# Fitting a minibinder to a mixed polar and hydrophobic site

This site poses a problem of mixed chemistry: exposed leucine and aromatic side chains lie among acidic groups, amides and open stretches of backbone. A binder must cover the greasy parts while supplying partners for the polar groups it shields from water. The target is a probable zinc-binding domain-containing protein from Pseudomonadota. All structures and binding effects here are predictions, not measurements.

Target sequence: MKQTDRPTTIPADPEQWTEENKQTLSYHFIREYTDKPYKCWRCHAESVFTAQDQKYTYEVKKANIDQQRLLCATCWSESHQIRAALEDCEEQWSAGKPQLQSNKPFLSRWLELLVALEAYVPYKPDTAKKNMLTKLLGNA

Starting binder: SVESMSREEIIREIRRFARALEALAERARRGPNLPYTIAVTKQSRILAIYVKQLEEMSDEELKALYRRALYQYRKFASQ

The 79-residue binder meets the target through its second and third helices. Each mutant is compared with the parent sequence, meaning the best design so far.

## 1. R68Y

Q: Binder R68, on helix 3, lies against target Q23, T24, L25, Y27 and H28, hydrogen-bonding to H28 and the K22 backbone. What happens with tyrosine?

A: The mutant ranks far lower and has no reliable binding pose. A rigid ring may not fit where arginine can bend.

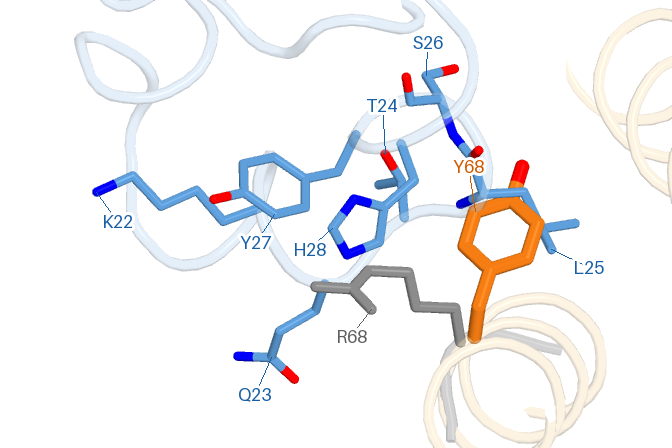
R68Y overlaid on the parent's pose, with the old side chain gray, the new one orange and target K22 through H28 blue. Dashes in these pictures mark polar contacts in a single prediction; the description keeps to bonds found in a majority of the models.

## 2. I38V and I46V

Q: On helix 2, binder I38 touches target Q68, and binder I46 meets target L25, S26 and F29. How do valines compare?

A: The calculation strongly disfavors the pair and cannot place the binder with confidence. Shorter side chains probably loosen the packing, though neither edit can be blamed individually.

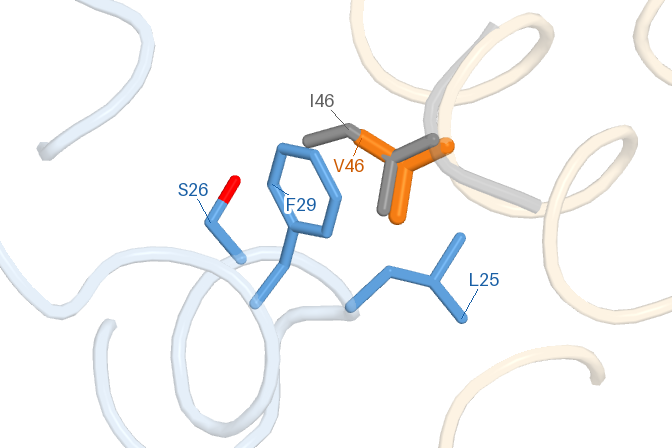
I46V with target L25, S26 and F29.

## 3. N33Y

Q: Binder N33 sits in a loop without lasting target contact. What does tyrosine do there?

A: The ranking is about the same, so the edit is set aside. Tyrosine also finds no steady partner, which likely explains the tie.

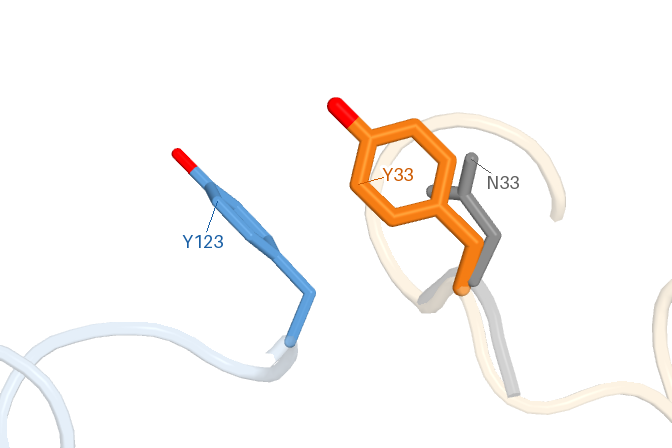
N33Y with target Y123.

## 4. R68S

Q: Binder R68 reaches from the target's K22 backbone to H28. How does serine fare in its place?

A: It underperforms badly in silico, and no dependable pose emerges. In this parent sequence, the interface seems to rely on arginine's long reach.

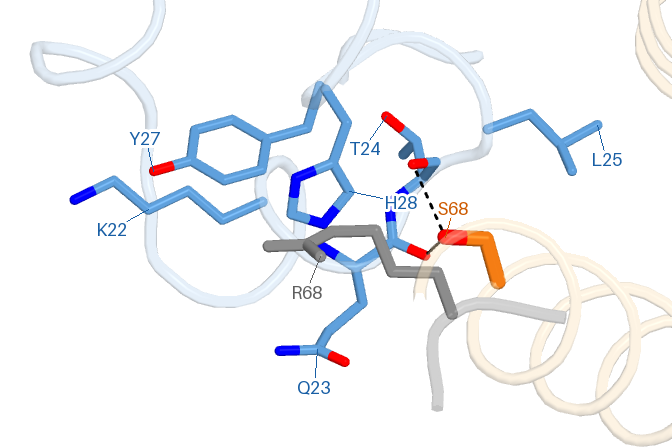
R68S with target K22, Q23, T24, L25, Y27 and H28.

## 5. L34K

Q: Binder L34, early in helix 2, rests on target W41 and P122. What follows from lysine?

A: The mutant ties with the parent sequence and is not kept. Lysine still touches target P122, plausibly through its hydrocarbon stem, and the lost W41 contact appears to matter little.

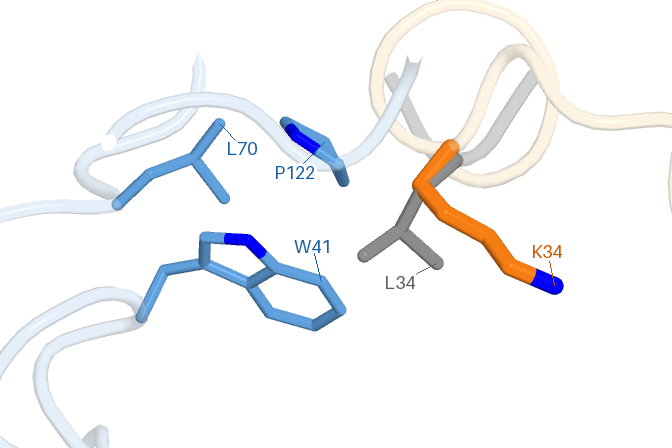
L34K with target W41, L70 and P122.

## 6. Y71M

Q: Binder Y71, on helix 3, hydrogen-bonds to target E20 and covers Q23 and T24. How does methionine compare?

A: It ranks lower, with an uncertain pose. Methionine lacks both the flat ring and the hydroxyl, and this mutant cannot separate those losses.

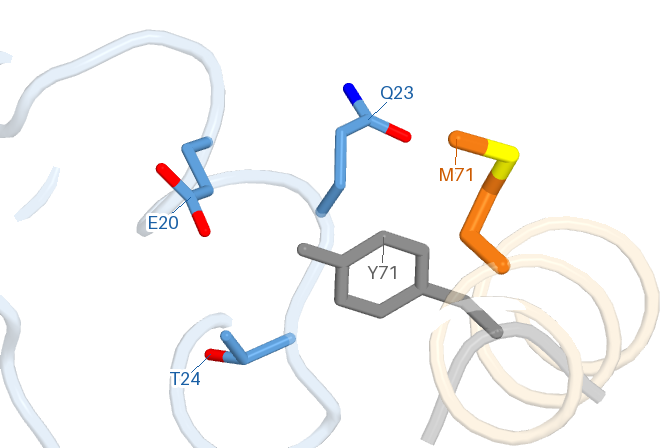
Y71M with target E20, Q23 and T24.

## 7. Y50L

Q: Binder Y50, on helix 2, touches target F29 and hydrogen-bonds to the backbone of H28 and F29. What is the effect of leucine?

A: The calculation favors it, and Y50L enters the parent sequence. Leucine nestles against target H28 and F29, while binder L65 gains contact with H28. A compact hydrophobic side chain may let the surfaces settle together, outweighing the lost hydrogen bonds.

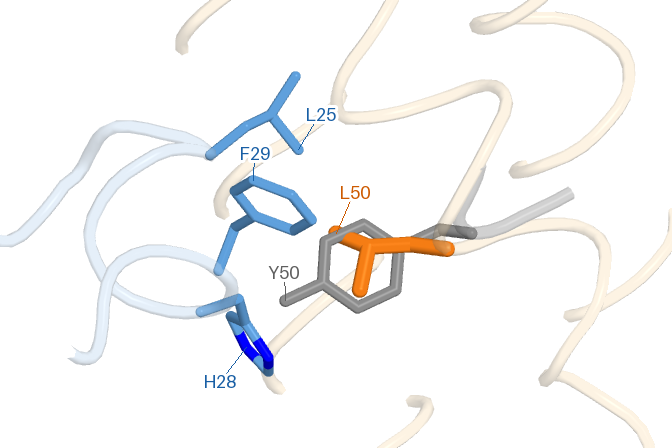
Y50L with target L25, H28 and F29.

## 8. Q43W

Q: Binder Q43, midway along helix 2, contacts target L25 and hydrogen-bonds to S26 and D66. What happens with tryptophan?

A: The mutant ranks far lower, yielding no convincing complex. Tryptophan is probably too bulky here, and it cannot both donate and accept hydrogen bonds as glutamine's amide does.

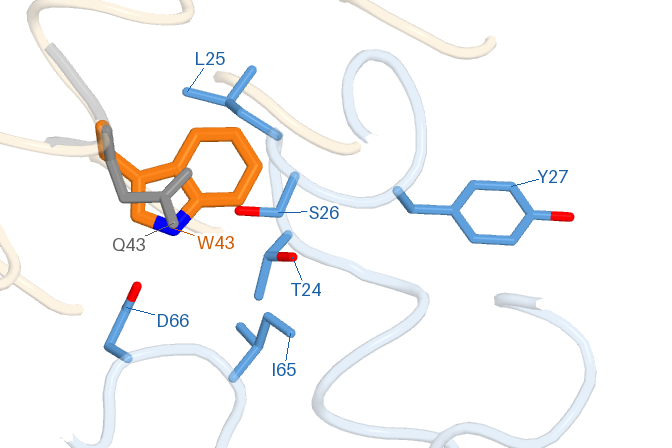
Q43W overlaid on the parent's pose, with target L25, S26, I65 and D66.

## 9. R68Q

Q: Binder R68 now touches target Q23, T24 and Y27 and bonds to the K22 backbone. How does glutamine fare?

A: It is heavily disfavored by the calculation, and the binder's placement becomes unreliable. Being polar and flexible is apparently not enough, perhaps because glutamine's length puts its amide in the wrong spot.

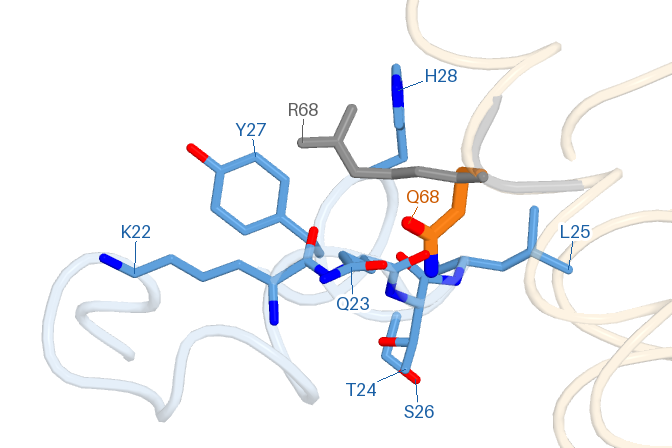
R68Q overlaid on the parent's pose, with target K22 through H28.

## 10. I38Y

Q: Binder I38 leans on Q68 in a target loop. What does tyrosine do there?

A: This mutant outperforms the parent sequence in silico and replaces it. The ring spans target D66 and Q68, and binder Q43 gains a hydrogen bond to the target's L25 backbone. Binder L34, P35 and Y71 lose contact with target W41, P122 and T24, respectively. Broader coverage near the center may be worth more than those outer contacts.

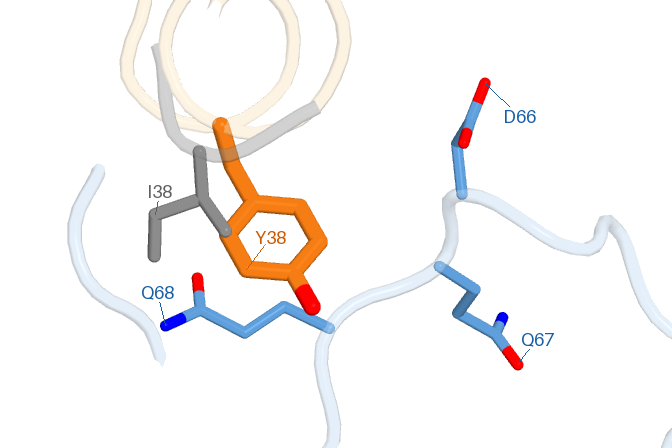
I38Y with target D66, Q67 and Q68.

## 11. N33Y and R68S

Q: Binder N33 has no steady partner, while binder R68 meets target Q23, T24, Y27 and the K22 backbone. What happens when they become tyrosine and serine together?

A: The pair ranks higher, and both edits are carried forward. Binder Y33 reaches target Y123. Binder S68 touches target L25 and hydrogen-bonds to H28 and the Q23 backbone, while binder L50 loses its H28 contact.

In the starting design, N33Y was neutral and R68S very costly. The intervening Y50L and I38Y may have seated the binder so that these side chains find partners, or the new edits may depend on each other. Neither earns the credit alone.

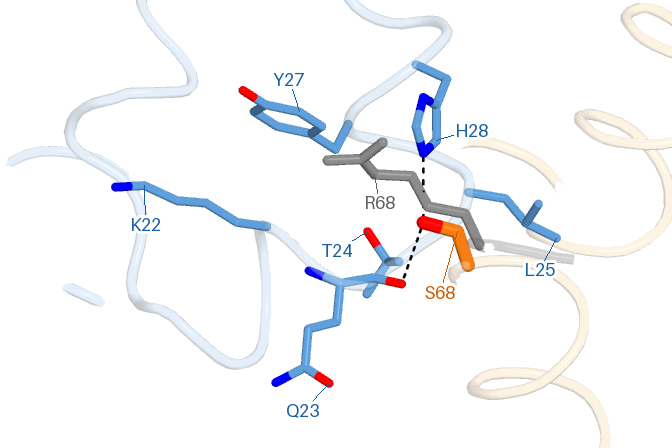
R68S with target K22, Q23, T24, L25, Y27 and H28.

## 12. L47Y and Q72S

Q: Binder L47, on helix 2, touches target L25. Binder Q72, on helix 3, lies against target T24 and L25 and bonds to the L25 backbone. How do tyrosine and serine, respectively, compare?

A: Together they underperform by a wide margin in silico, without a trustworthy pose. Tyrosine could crowd target L25, serine could fall short of its backbone, or both.

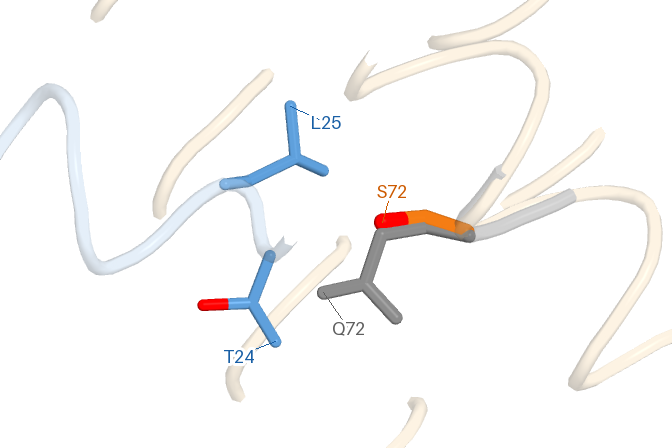
Q72S overlaid on the parent's pose, with target T24 and L25.

## 13. Y71F

Q: Binder Y71 now contacts only target Q23. What follows from removing its hydroxyl?

A: The calculation has no clear preference, so tyrosine stays. Phenylalanine keeps the Q23 contact. Methionine's poorer result, albeit in an earlier parent sequence, suggests that the ring is the useful part.

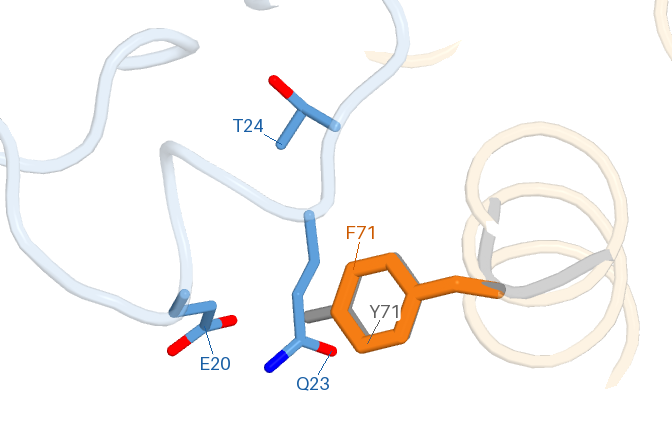
Y71F with target E20, Q23 and T24.

## 14. S68I and K75D

Q: Binder S68 bonds to target H28 and the Q23 backbone, and binder K75, further along helix 3, forms a salt bridge with target E20. What do isoleucine and aspartate do in their places?

A: The mutant ranks far lower, and its docking is unresolved. Isoleucine removes a hydrogen-bonding hydroxyl, while aspartate could repel target E20. Either might account for the drop.

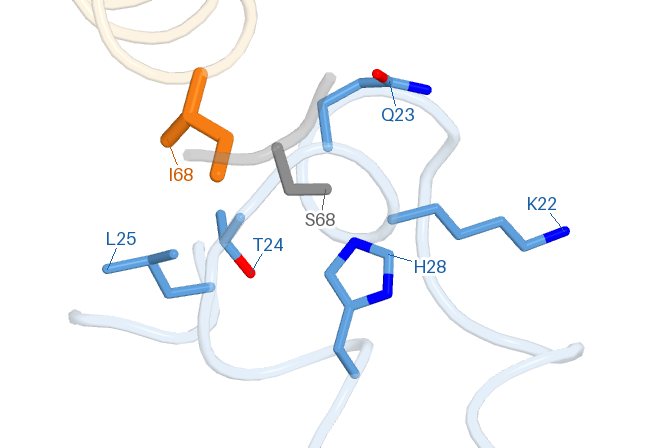
S68I with target K22, Q23, T24, L25 and H28.

## 15. Q72E

Q: Binder Q72 covers target T24 and L25 and bonds to the latter's backbone. How does glutamate fare?

A: It ranks about level and is not adopted. Similar in shape, glutamate preserves those contacts but brings negative charge near target D66. Binder K75 switches its salt bridge from target E20 to D66, possibly offsetting the repulsion.

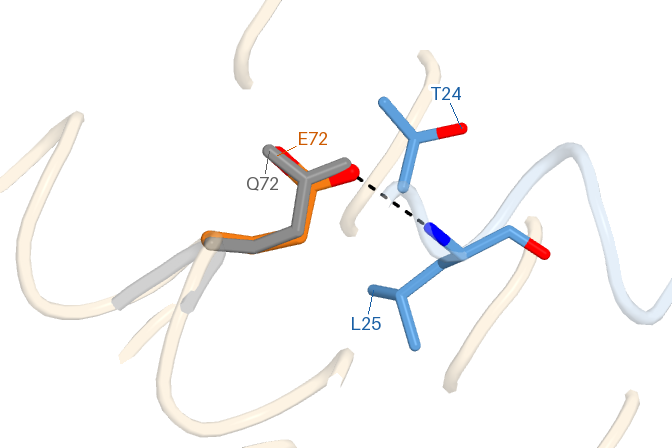
Q72E with target T24 and L25.

## 16. P35G

Q: Binder P35, near the start of helix 2, now rests on target Y123. What is the effect of glycine?

A: The ranking hardly moves, and proline remains. Glycine makes no lasting contact, and binder Y33 also parts from target Y123, suggesting that this edge adds little to predicted binding.

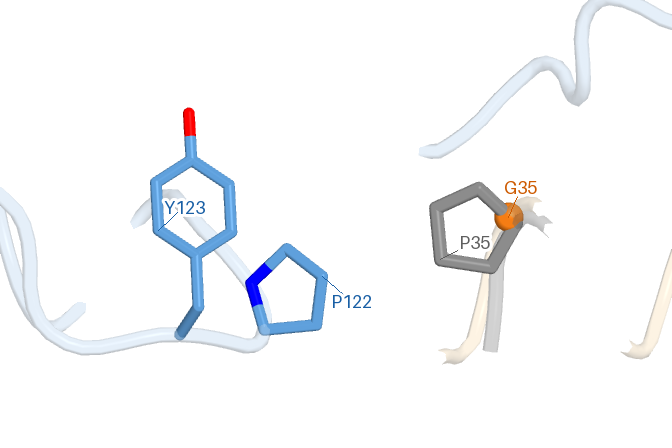
P35G with target P122 and Y123.

## 17. I49T

Q: Binder I49, on helix 2, sits against target F29. How does threonine compare?

A: The two perform alike in silico, leaving the parent sequence unchanged. Threonine still touches F29, probably because its branched shape and methyl group offer enough nonpolar surface.

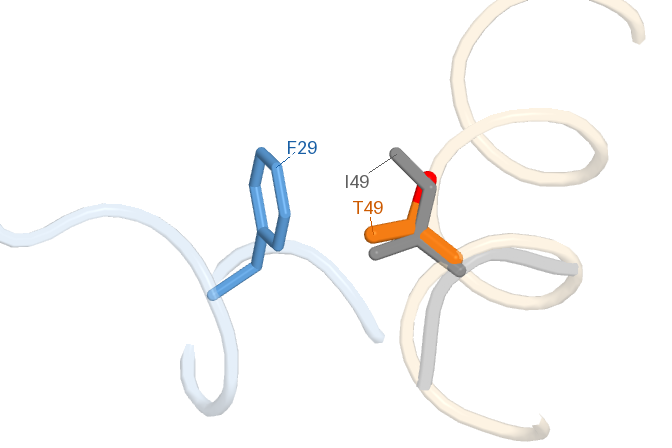
I49T with target F29.

## 18. K42N and S68F

Q: Binder K42, on helix 2, forms a salt bridge with target D66 and bonds to the I65 backbone, close to the target's like-charged K36. Binder S68 engages target Q23, L25 and H28. What happens with asparagine and phenylalanine, respectively?

A: The calculation strongly disfavors the combination and settles on no clear pose. Asparagine lacks lysine's charge and reach, and phenylalanine may be too large for serine's place. Their separate effects are unknown.

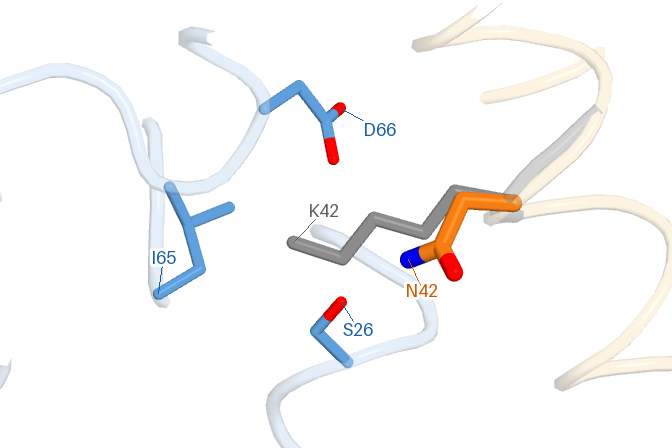
K42N overlaid on the parent's pose, with target S26, I65 and D66.

## 19. I46V

Q: Binder I46 contacts target L25, S26 and F29. What does valine do as the sole edit?

A: The mutant ranks about the same and is not retained. Valine loses target S26 but keeps L25 and F29, which seem sufficient. This points to I38V, or the combination, as the trouble in mutant 2, although the parent sequence has since changed.

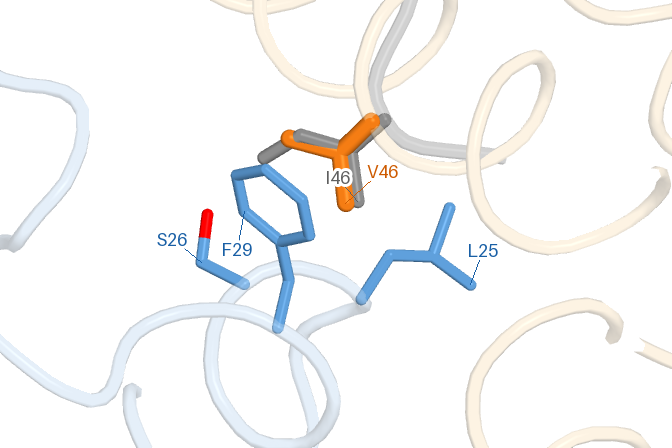
I46V with target L25, S26 and F29.

## The final design and what this target wants

The best design is mutant 11, carrying N33Y, I38Y, Y50L and R68S. It ranks far higher than the start, and its interface is predicted with confidence.

Final binder: SVESMSREEIIREIRRFARALEALAERARRGPYLPYTYAVTKQSRILAILVKQLEEMSDEELKALYRSALYQYRKFASQ

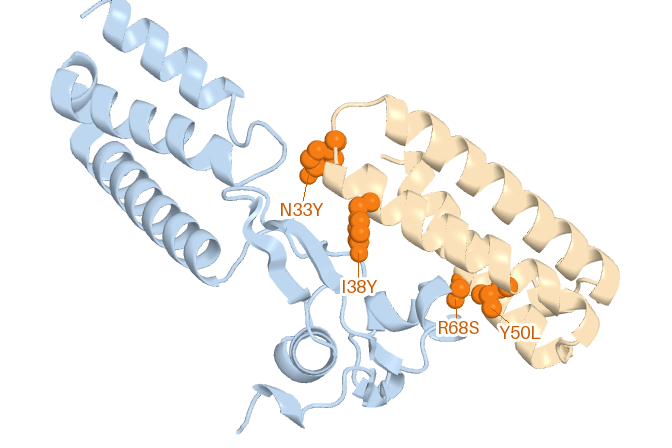
The whole final complex, with the target pale blue, the binder pale orange and side chains that differ from the start as orange spheres.

The predictions favor a hydrophobic face over target L25 and F29, supplied by binder I46, L47, I49 and L50. Leucine is preferred to tyrosine at 50, while valine at 46 and threonine at 49 are each tolerated. Beside this face, the favored design surrounds target D66 with a tyrosine ring at binder position 38, a long positive side chain at 42 and an amide at 43 that also bonds to target S26.

On helix 3, the calculations favor hydrogen bonds to the target backbone from binder positions 68 and 72, with glutamine or glutamate serving at 72. An aromatic ring suits 71, and lysine at 75 pairs with a target acid. Position 68 depends on context: arginine is preferred in the earlier designs, and serine is favored only in the design that also has Y33, Y38 and L50. The binder's edge at 34 and 35 appears more forgiving.

The predictions argue against tryptophan at 43, methionine at 71, and tyrosine or glutamine at 68. They also disfavor I38V with I46V, L47Y with Q72S, S68I with K75D, and K42N with S68F, though those warnings apply to the pairs as tested.